Student: A phenylalanine catches my eye first: it sits among other aromatic residues on a toxin's surface, with charged residues close by, and an antibody has to cope with both. Here are the sequences.
Target, a cytotoxin from Thermodesulfobacteriota: MKHRFTRRFEKAYARLPEDVKGLFDKKLNQFLQNPWYPSFRTKRIRSTGNVWEARLTKKYRFTFEINQDVIIFRNIGSHDIIDGEKD
Starting antibody, VH and VL: VH: EVQLVESGGGLVQPGGSLRLSCAASGFTLSSYAIHWVRQSPGKGLEWVARIDSNSGDTRYADSVKGRFTISADTSKNTAYLQMNSLRAEDTAIYYCSRSRILFPRILFYWGQGTLVTVSS VL: DIQMTQSPILLSASVGDRVTITCRASQDIDYYLAWYQQRTNGSPRLLIYSADNLQSGVPSRFSGSRSGTDFTLTISSLQPEDEADYYCQQAYDELLTFGAGTKVEIK

Structure prediction before any mutation:
Amino acid sequence: MKHRFTRRFEKAYARLPEDVKGLFDKKLNQFLQNPWYPSFRTKRIRSTGNVWEARLTKKYRFTFEINQDVIIFRNIGSHDIIDGEKD
Amino acid sequence: EVQLVESGGGLVQPGGSLRLSCAASGFTLSSYAIHWVRQSPGKGLEWVARIDSNSGDTRYADSVKGRFTISADTSKNTAYLQMNSLRAEDTAIYYCSRSRILFPRILFYWGQGTLVTVSS
Amino acid sequence: DIQMTQSPILLSASVGDRVTITCRASQDIDYYLAWYQQRTNGSPRLLIYSADNLQSGVPSRFSGSRSGTDFTLTISSLQPEDEADYYCQQAYDELLTFGAGTKVEIK
Repeated sequence: MKHRFTRRFEKAYARLPEDVKGLFDKKLNQFLQNPWYPSFRTKRIRSTGNVWEARLTKKYRFTFEINQDVIIFRNIGSHDIIDGEKD
Repeated sequence: EVQLVESGGGLVQPGGSLRLSCAASGFTLSSYAIHWVRQSPGKGLEWVARIDSNSGDTRYADSVKGRFTISADTSKNTAYLQMNSLRAEDTAIYYCSRSRILFPRILFYWGQGTLVTVSS
Repeated sequence: DIQMTQSPILLSASVGDRVTITCRASQDIDYYLAWYQQRTNGSPRLLIYSADNLQSGVPSRFSGSRSGTDFTLTISSLQPEDEADYYCQQAYDELLTFGAGTKVEIK
């Protein structure tokens, strides 16, 4: 799928530990080919309409939305980024 | 640790050819974009070419189109710059560089450079 | 091509000084700008990307900012090891272009 990174996502990515950045980089192509691959545990965030979460590690998550076959990456970080999407 | 090591520079006559190598370690070449950037006293830093190892797409600066070819051999984890029809103005230190997937046009990692001198 | 105009060409300052280097893009490039340091006989090293993101391992005295098409690299307290050439680079277009560089010298 086509994709974009928001400035919010880029900022959050820049604050990640280097090993977590590296893991996201390695997983990105797999995610773009199939965002619903079981290990990502992709699910829609309730009360958001079209914002989804996916798992990178036990601790780290990222959020995205899909608009006309384009994945828009919104945020990445610890589990508390999910609460930031519900407003 | 990500490392890039350039080799293959040297003295060559105008009209000659030279192939530069960029040996990568600490990452798999097939997942990243590799760039060549050159530096000369007259022109400073000048971007030369990019290969996107994921898609195989290549891009070239106008100054080298038709003369230079960037390529990658994923089995050797090495990128190459084939330089043909060399001119005096191609004299420079040539660096290879790797981006990150999020930032394909930002040059996060640089090698030590290899000197190419084109002179009669 | 997108032209990147750096100023000053040469900057002389004392240890401890606040130093600013400016880079202007010939068109809007959003925040897609990087700053590099190159010490004598060294390779370029990334300092700042996306206008204001500090690269891992770069001292916190380095910072970047953007105002429209004007970008600034700031060294809050110049150290002896900061004597180097500094280059900006636009990352907006796939045909990458660099500024001409700024040489920072210690008085």

Tutor: That is F5, and its aromatic company is F9, Y13 and F24. Around them lie the acids E10, E18 and D25 and the bases R7, K11 and K21. Residues I name without a chain are the target's; the antibody's carry VH or VL, numbered sequentially along each chain. Both the structures and the binding outcomes here are predictions from modelled complexes, not measurements.

Student: Begin with VL D52Y, in CDR-L2. Following that change, how does the binder compare with the incumbent, here the starting antibody?

Tutor: It is predicted to bind far worse, so the start remains the incumbent. VL D52 forms salt bridges with R7 and K11, while the tyrosine finds no steady contact. Hydrogen bonds from VL N53 to K11 and VL S56 to K21 go too. Probably the neutral ring cannot replace the acid, leaving R7 without a negative partner.

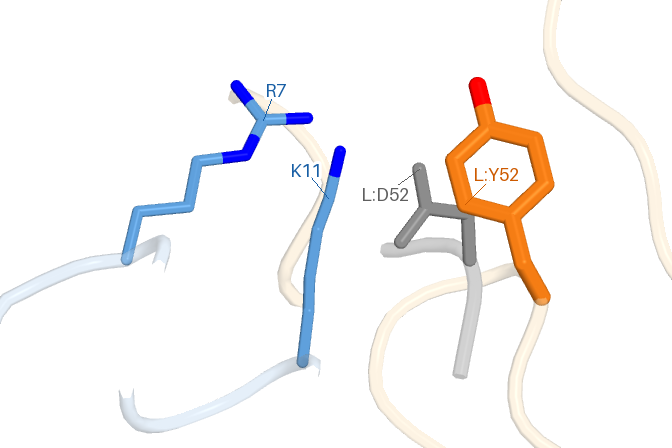
VL D52Y, with the old side chain in gray, the new one in orange and the target's R7 and K11 in blue. The close-ups each come from a single predicted structure, whose polar contacts are dashed; only those that persist from model to model count as bonds in the text.

Student: Next, three changes together: VH L102V in CDR-H3, VL Y31D in CDR-L1 and VL D52L. Is the effect on affinity positive, negative or null?

Tutor: Positive, by prediction, and this candidate becomes the incumbent. VH V102 keeps the leucine's packing on F5, F9, Y13 and F24 and adds E10. VL Y31 packed on R7; VL D31 forms a salt bridge with it, as VL D30 now does. VL L52 has no steady contact, and the hydrogen bonds of VL N53 and VL S56 are lost, though VL Y32 gains one to E10. One plausible reading is that acids in CDR-L1 take over the job of answering R7. The three changes came together, so none can claim the credit.

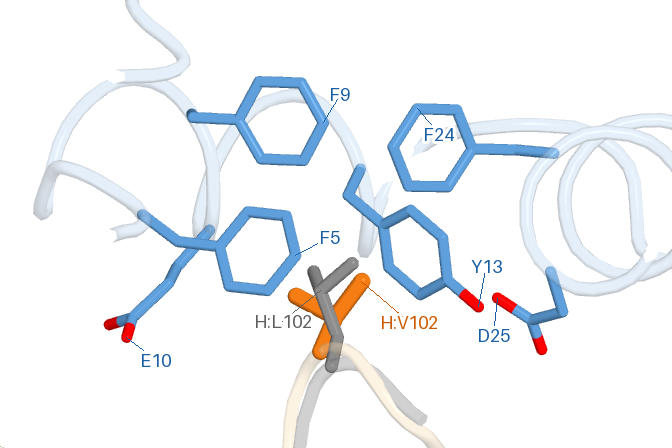
VH L102V beside the target's F5, F9, E10, Y13, F24 and D25.

Student: I'm worried VH I101S, in CDR-H3, might wreck binding. Should I be?

Tutor: No, it is predicted to enhance it, and the candidate is carried forward as the incumbent. The isoleucine packs on F5, D25 and L28. The serine gives up F5 and L28 but hydrogen-bonds to D25 and still packs on it, and VH Y32 now packs there as well. A small polar side chain likely suits an acid better than a greasy one does.

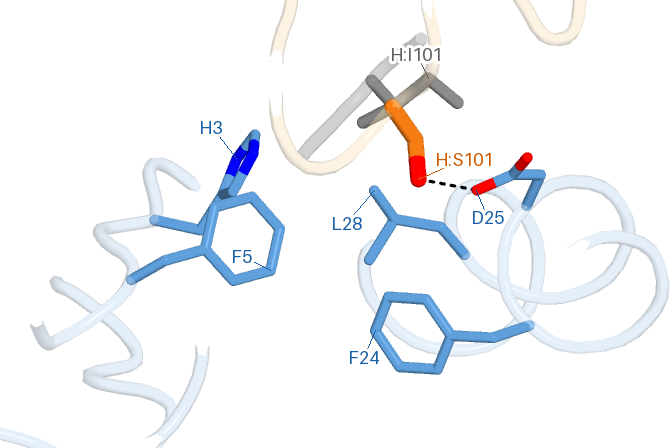
VH I101S beside the target's H3, F5, F24, D25 and L28.

Student: Classify VH S31Y + V102L + F103R, one change in CDR-H1 and two in CDR-H3: enhancing, neutral or detrimental?

Tutor: Detrimental, and by a large margin in the predictions; the incumbent stays. In it, VH S31 only brushes D25 and K26, VH V102 packs across the aromatic patch and E10, and VH F103 packs on E10 and Y13. The new candidate gives no pose reliable enough to read, so the contacts can't say which change does the damage.

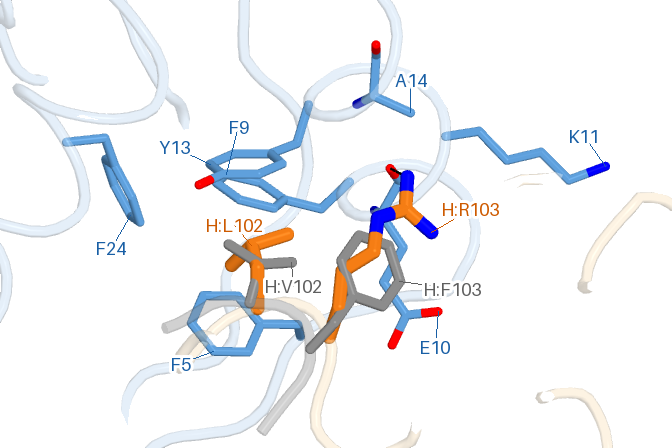
VH V102L and F103R beside the target's F5, F9, E10, K11, Y13, A14 and F24.

Student: Does VH S101Y + V102W + F103Y, all in CDR-H3, improve binding to the target?

Tutor: No, it is predicted to make binding far worse, and the incumbent holds. At stake are the hydrogen bond from VH S101 to D25 and the packing of VH V102 and VH F103. Again the model settles on no trustworthy arrangement. Crowding is a reasonable suspicion, since tyrosine and tryptophan are much larger than the serine and valine they replace, but the three changes can't be separated.

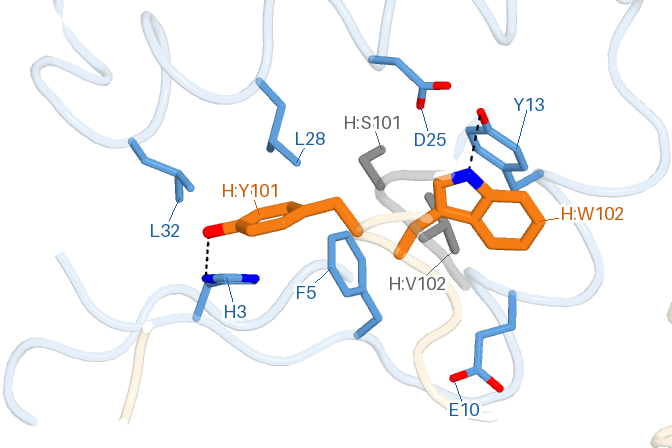
VH V102W and S101Y beside the target's H3, F5, E10, Y13, D25, L28 and L32.

Student: Then take VH V102L alone. Does it push the predicted affinity up or down?

Tutor: Down, a long way, so the incumbent is unchanged. The leucine still packs on F5, F9, E10 and Y13 but loses F24, and the whole pose shifts. VH R100 loses its salt bridge with E18 and its packing on K21, and VH Y32 leaves D25. New contacts, such as VL D30 bridging to K11, don't make up for it. The start had leucine here, but in this improved version the slightly larger side chain seems to fit poorly.

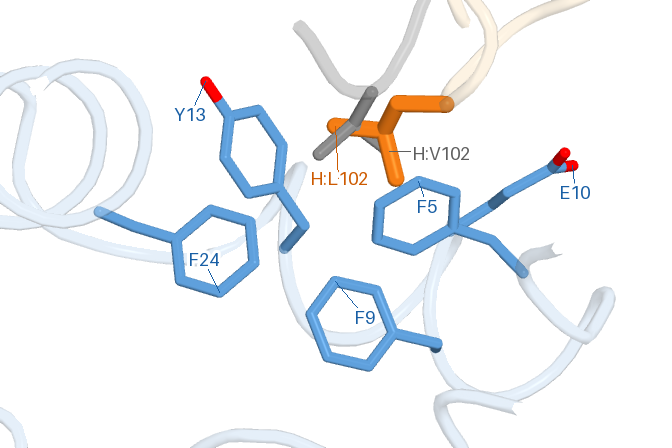
VH V102L beside the target's F5, F9, E10, Y13 and F24.

Student: Following VH S31Y + Y32L, in CDR-H1, and VL D30W, in CDR-L1, how does the binder compare with the incumbent?

Tutor: It is predicted to bind comparably, so the incumbent stays. VH Y31 packs on N29, and VH L32 packs on D25 as the tyrosine did. VL D30 trades its salt bridge with R7 for a tryptophan's packing on the same residue. VH N54 also gains a hydrogen bond to N29. Perhaps the gains and losses cancel, with VL D31 still supplying a negative charge to R7.

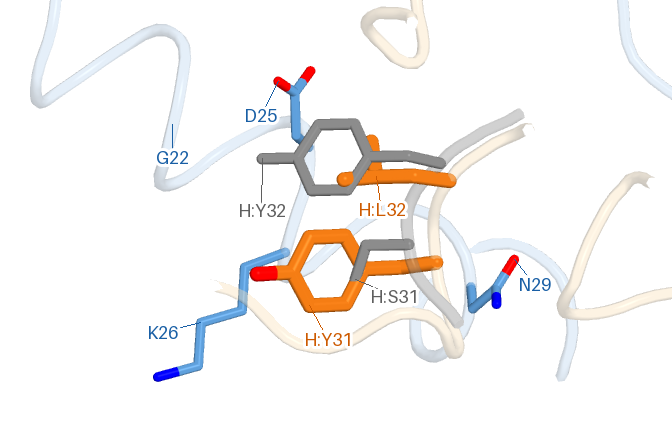
VH S31Y and Y32L beside the target's G22, D25, K26 and N29.

Student: Is the effect of VH R100N + V102L + F103R, all in CDR-H3, positive, negative or null?

Tutor: Negative, and strongly so by prediction; the incumbent is kept. There, VH R100 hydrogen-bonds to Y13, bridges to E18 and D25, and packs on K21. No dependable pose emerges for the candidate, so its new contacts are unknown. V102L alone was already predicted to be very costly, and asparagine also lacks the arginine's positive charge. How much each change adds is unclear.

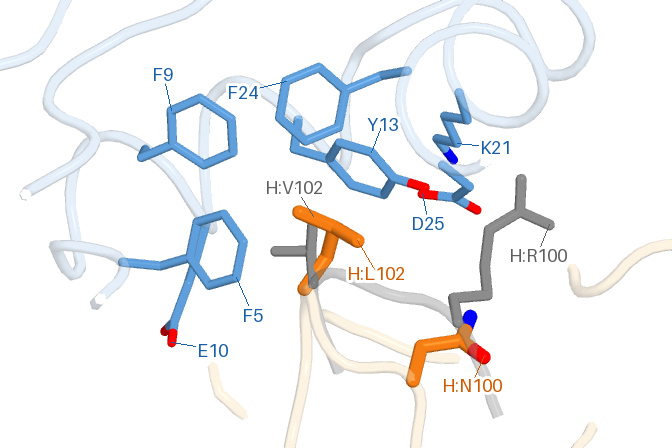
VH V102L and R100N beside the target's F5, F9, E10, Y13, K21, F24 and D25.

Student: I'm worried VL S56N, in CDR-L2, might wreck binding. Should I be?

Tutor: No, the prediction is that it leaves binding about where it was, and the incumbent stays. Serine and asparagine both pack on E18. Both are small, polar and uncharged, which probably explains why the swap matters so little.

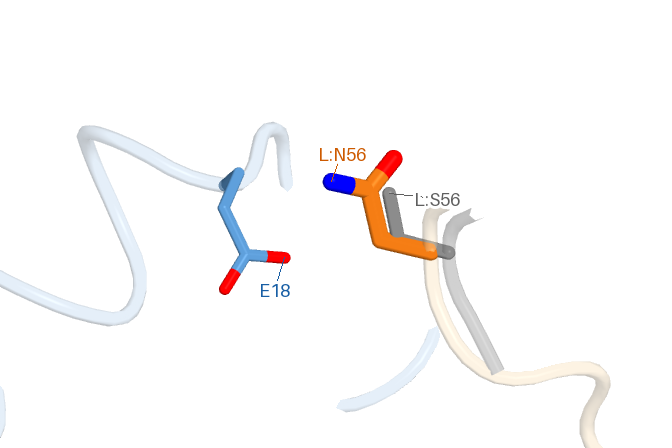
VL S56N beside the target's E18.

Student: How would you classify VH S101H + VL D31Y + S56H, spread over CDR-H3, CDR-L1 and CDR-L2: enhancing, neutral or detrimental?

Tutor: Detrimental, according to the predictions, so the incumbent stands. VH H101 packs on L28 and gives up the serine's hydrogen bond and packing at D25. VL Y31 packs on R7 but has no charge to bridge with. VL H56 still packs on E18. The lost polar contacts at D25 and R7 are the likely cost, though the group can't tell us how it divides.

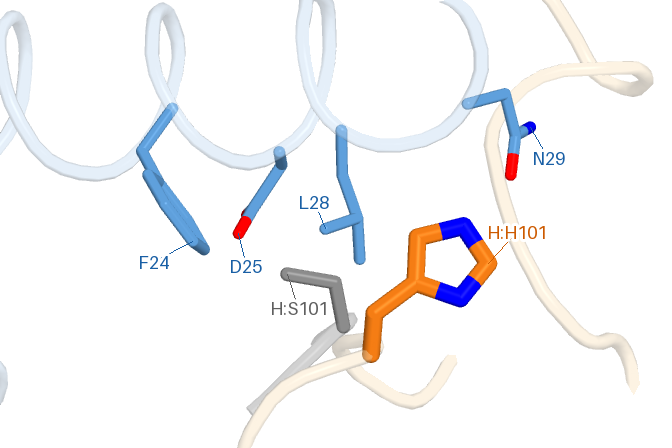
VH S101H beside the target's F24, D25, L28 and N29.

Student: Does VH Y32F, in CDR-H1, improve binding?

Tutor: No, it is predicted to be roughly neutral, and the incumbent stays. Tyrosine and phenylalanine both pack on D25. The only thing removed is a hydroxyl, which had no hydrogen bond to the target in the model, so it probably contributes little.

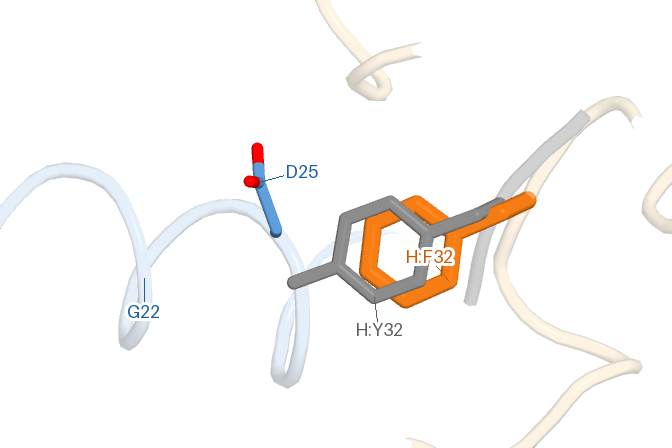
VH Y32F beside the target's G22 and D25.

Student: And VH V102F, in CDR-H3: up or down?

Tutor: Down, and far down in the predictions; the incumbent remains. You might expect a ring to enjoy F5, F9, Y13 and F24, which the valine packs on along with E10. Instead the model finds no convincing pose. The likely trouble is size: phenylalanine is much bulkier than valine.

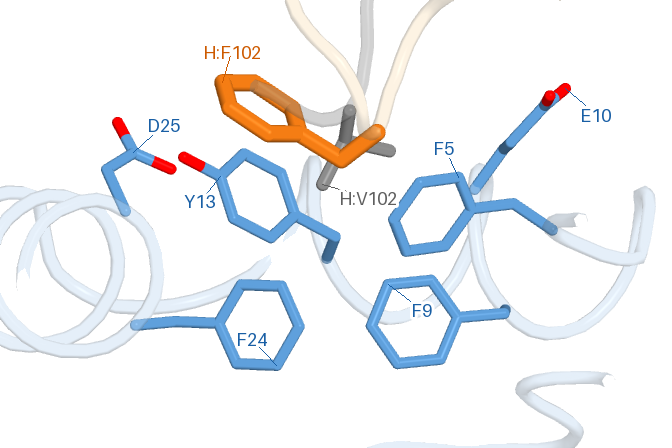
VH V102F beside the target's F5, F9, E10, Y13, F24 and D25.

Student: Following VH V102L + F103Y and VL D31Y, how does the candidate compare with the incumbent?

Tutor: It is predicted to bind far worse, so nothing is carried forward. The incumbent's valine packing, the packing of VH F103 on E10 and Y13, and the salt bridge from VL D31 to R7 are all put at risk, but the pose is too uncertain to show what survives. V102L was already harmful alone; the shares of the other two remain open.

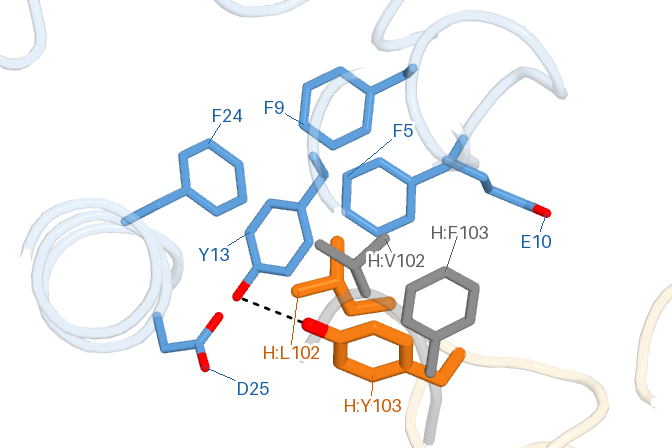
VH V102L and F103Y beside the target's F5, F9, E10, Y13, F24 and D25.

Student: Is the effect of VH Y32D + R100Y and VL D30Y, in CDR-H1, CDR-H3 and CDR-L1, positive, negative or null?

Tutor: Negative, and large, by prediction; the incumbent stays. VH D32 puts a negative charge near D25, itself negative. VH Y100 packs on Y13 and K21 and hydrogen-bonds to E18, but the arginine's salt bridges with E18 and D25 are gone. VL Y30 finds no steady contact in place of its bridge to R7. The pose shifts, and VL Y32 loses E10. Unfavorable charge is the probable theme, with no single change isolated.

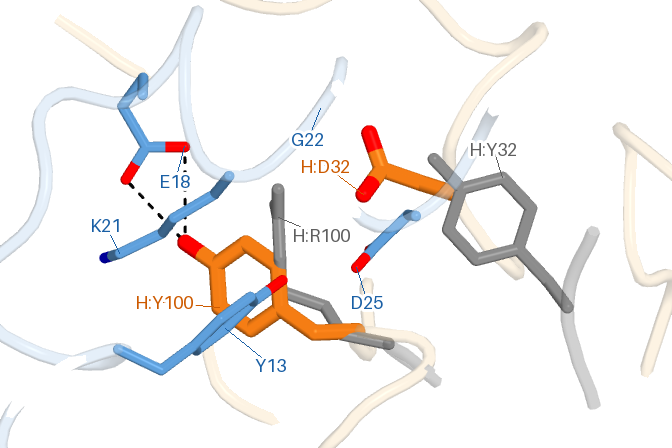
VH R100Y and Y32D beside the target's Y13, E18, K21, G22 and D25.

Student: I'm worried VL Y49Q, a framework change, might wreck binding. Should I be?

Tutor: Yes, binding is predicted to worsen a great deal, and the incumbent is kept. The tyrosine packs on A14; the glutamine makes no steady contact. VL Y32 picks up a hydrogen bond and packing on R7, which evidently doesn't compensate. A polar, ringless side chain is probably a poor partner for a small nonpolar alanine.

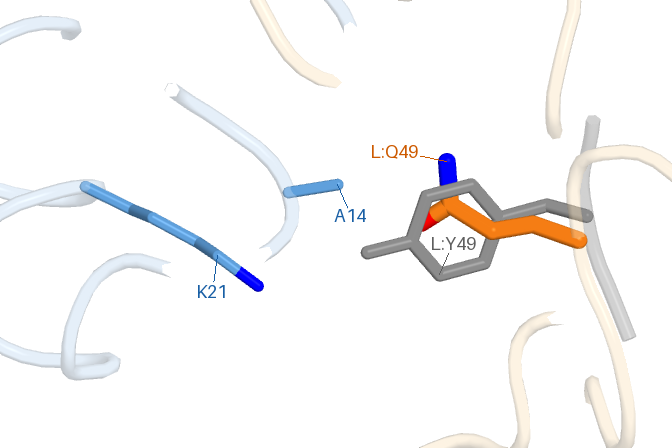
VL Y49Q beside the target's A14 and K21.

Student: Classify VH Y32S + R100W and VL Y49F, in CDR-H1, CDR-H3 and the VL framework: enhancing, neutral or detrimental?

Tutor: Detrimental in the predictions, so the incumbent stays. VH W100 packs on Y13, E18, K21 and G22, but it cannot form the arginine's salt bridges with E18 and D25. VH S32 loses touch with D25, whereas VL F49 keeps the packing on A14. New hydrogen bonds to E18 come from VH Y109 and VL Q55. Losing the positive charge is a likely cause, but the changes came as a set.

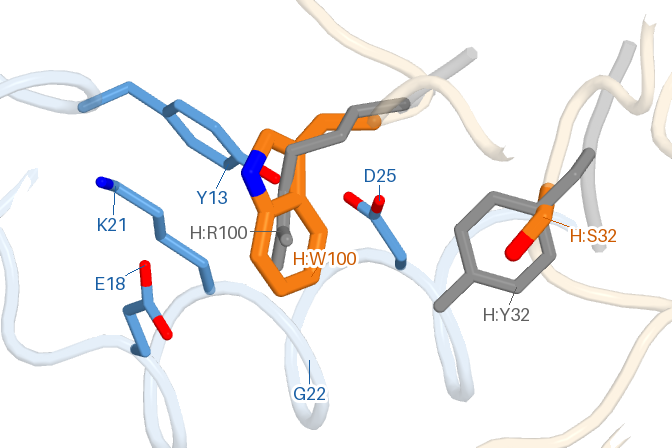
VH R100W and Y32S beside the target's Y13, E18, K21, G22 and D25.

Student: Does VH Y32K, in CDR-H1, improve binding? A positive charge near D25 sounds attractive.

Tutor: No, it is predicted to make binding worse, and the incumbent holds. The lysine makes no steady contact, where the tyrosine packed on D25, and VH S101 loses its packing there too. Opposite charge evidently isn't enough here; the loss of packing is the likelier explanation.

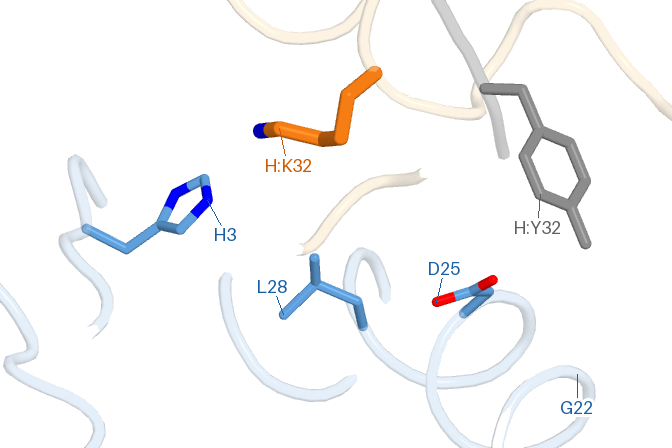
VH Y32K beside the target's H3, G22, D25 and L28.

Student: And VH R100E, in CDR-H3: does it push affinity up or down?

Tutor: Down, by a wide margin in the predictions, so the incumbent stays. The glutamate sits near D25 with the same negative charge. Gone are the arginine's hydrogen bond to Y13, its bridges to E18 and D25, and its packing on K21. Reversing the charge beside two acids is the probable reason.

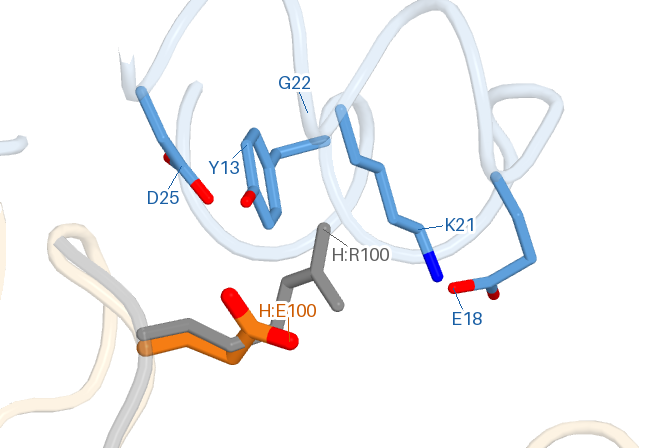
VH R100E beside the target's Y13, E18, K21, G22 and D25.

Student: So which design comes out on top?

Tutor: The incumbent set by VH I101S. It differs from the start by VH I101S + L102V and VL Y31D + D52L, and is predicted to bind far better than the start.
Best design, VH and VL: VH: EVQLVESGGGLVQPGGSLRLSCAASGFTLSSYAIHWVRQSPGKGLEWVARIDSNSGDTRYADSVKGRFTISADTSKNTAYLQMNSLRAEDTAIYYCSRSRSVFPRILFYWGQGTLVTVSS VL: DIQMTQSPILLSASVGDRVTITCRASQDIDDYLAWYQQRTNGSPRLLIYSALNLQSGVPSRFSGSRSGTDFTLTISSLQPEDEADYYCQQAYDELLTFGAGTKVEIK

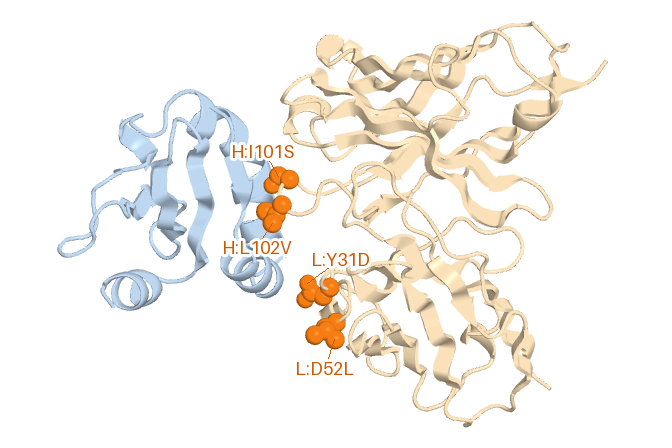
The whole final complex, with the target in pale blue, the binder in pale orange and the side chains that differ from the start as orange spheres.

Student: What, then, does this target want from a binder?

Tutor: The predictions favor a CDR-H3 that matches each part of the site. At VH 100, keep arginine for E18 and D25: glutamate alone is very costly, and asparagine, tyrosine and tryptophan appear only in losing groups. At VH 101, a small polar serine beats isoleucine beside D25. At VH 102, valine suits the aromatic patch; leucine or phenylalanine alone is very costly, so avoid extra bulk. VH F103 packs on E10 and Y13, but its replacements were never tried alone.

At VH 32, favor packing on D25: phenylalanine matches tyrosine, while lysine does worse. Aspartate there brings like charges together, though it was tried only in a group.

On VL, keep an aromatic ring at 49 for A14, and a small polar residue at 56 beside E18. Acids at VL 30 and 31 answer R7, but how much each matters is less certain, since both were changed only in groups, and one group without VL D30 held level. VL D52 mattered in the start, yet leucine is acceptable there once VL D31 is present. Above all, avoid negative charge near D25, and don't assume that a bigger side chain will grip the aromatic patch better.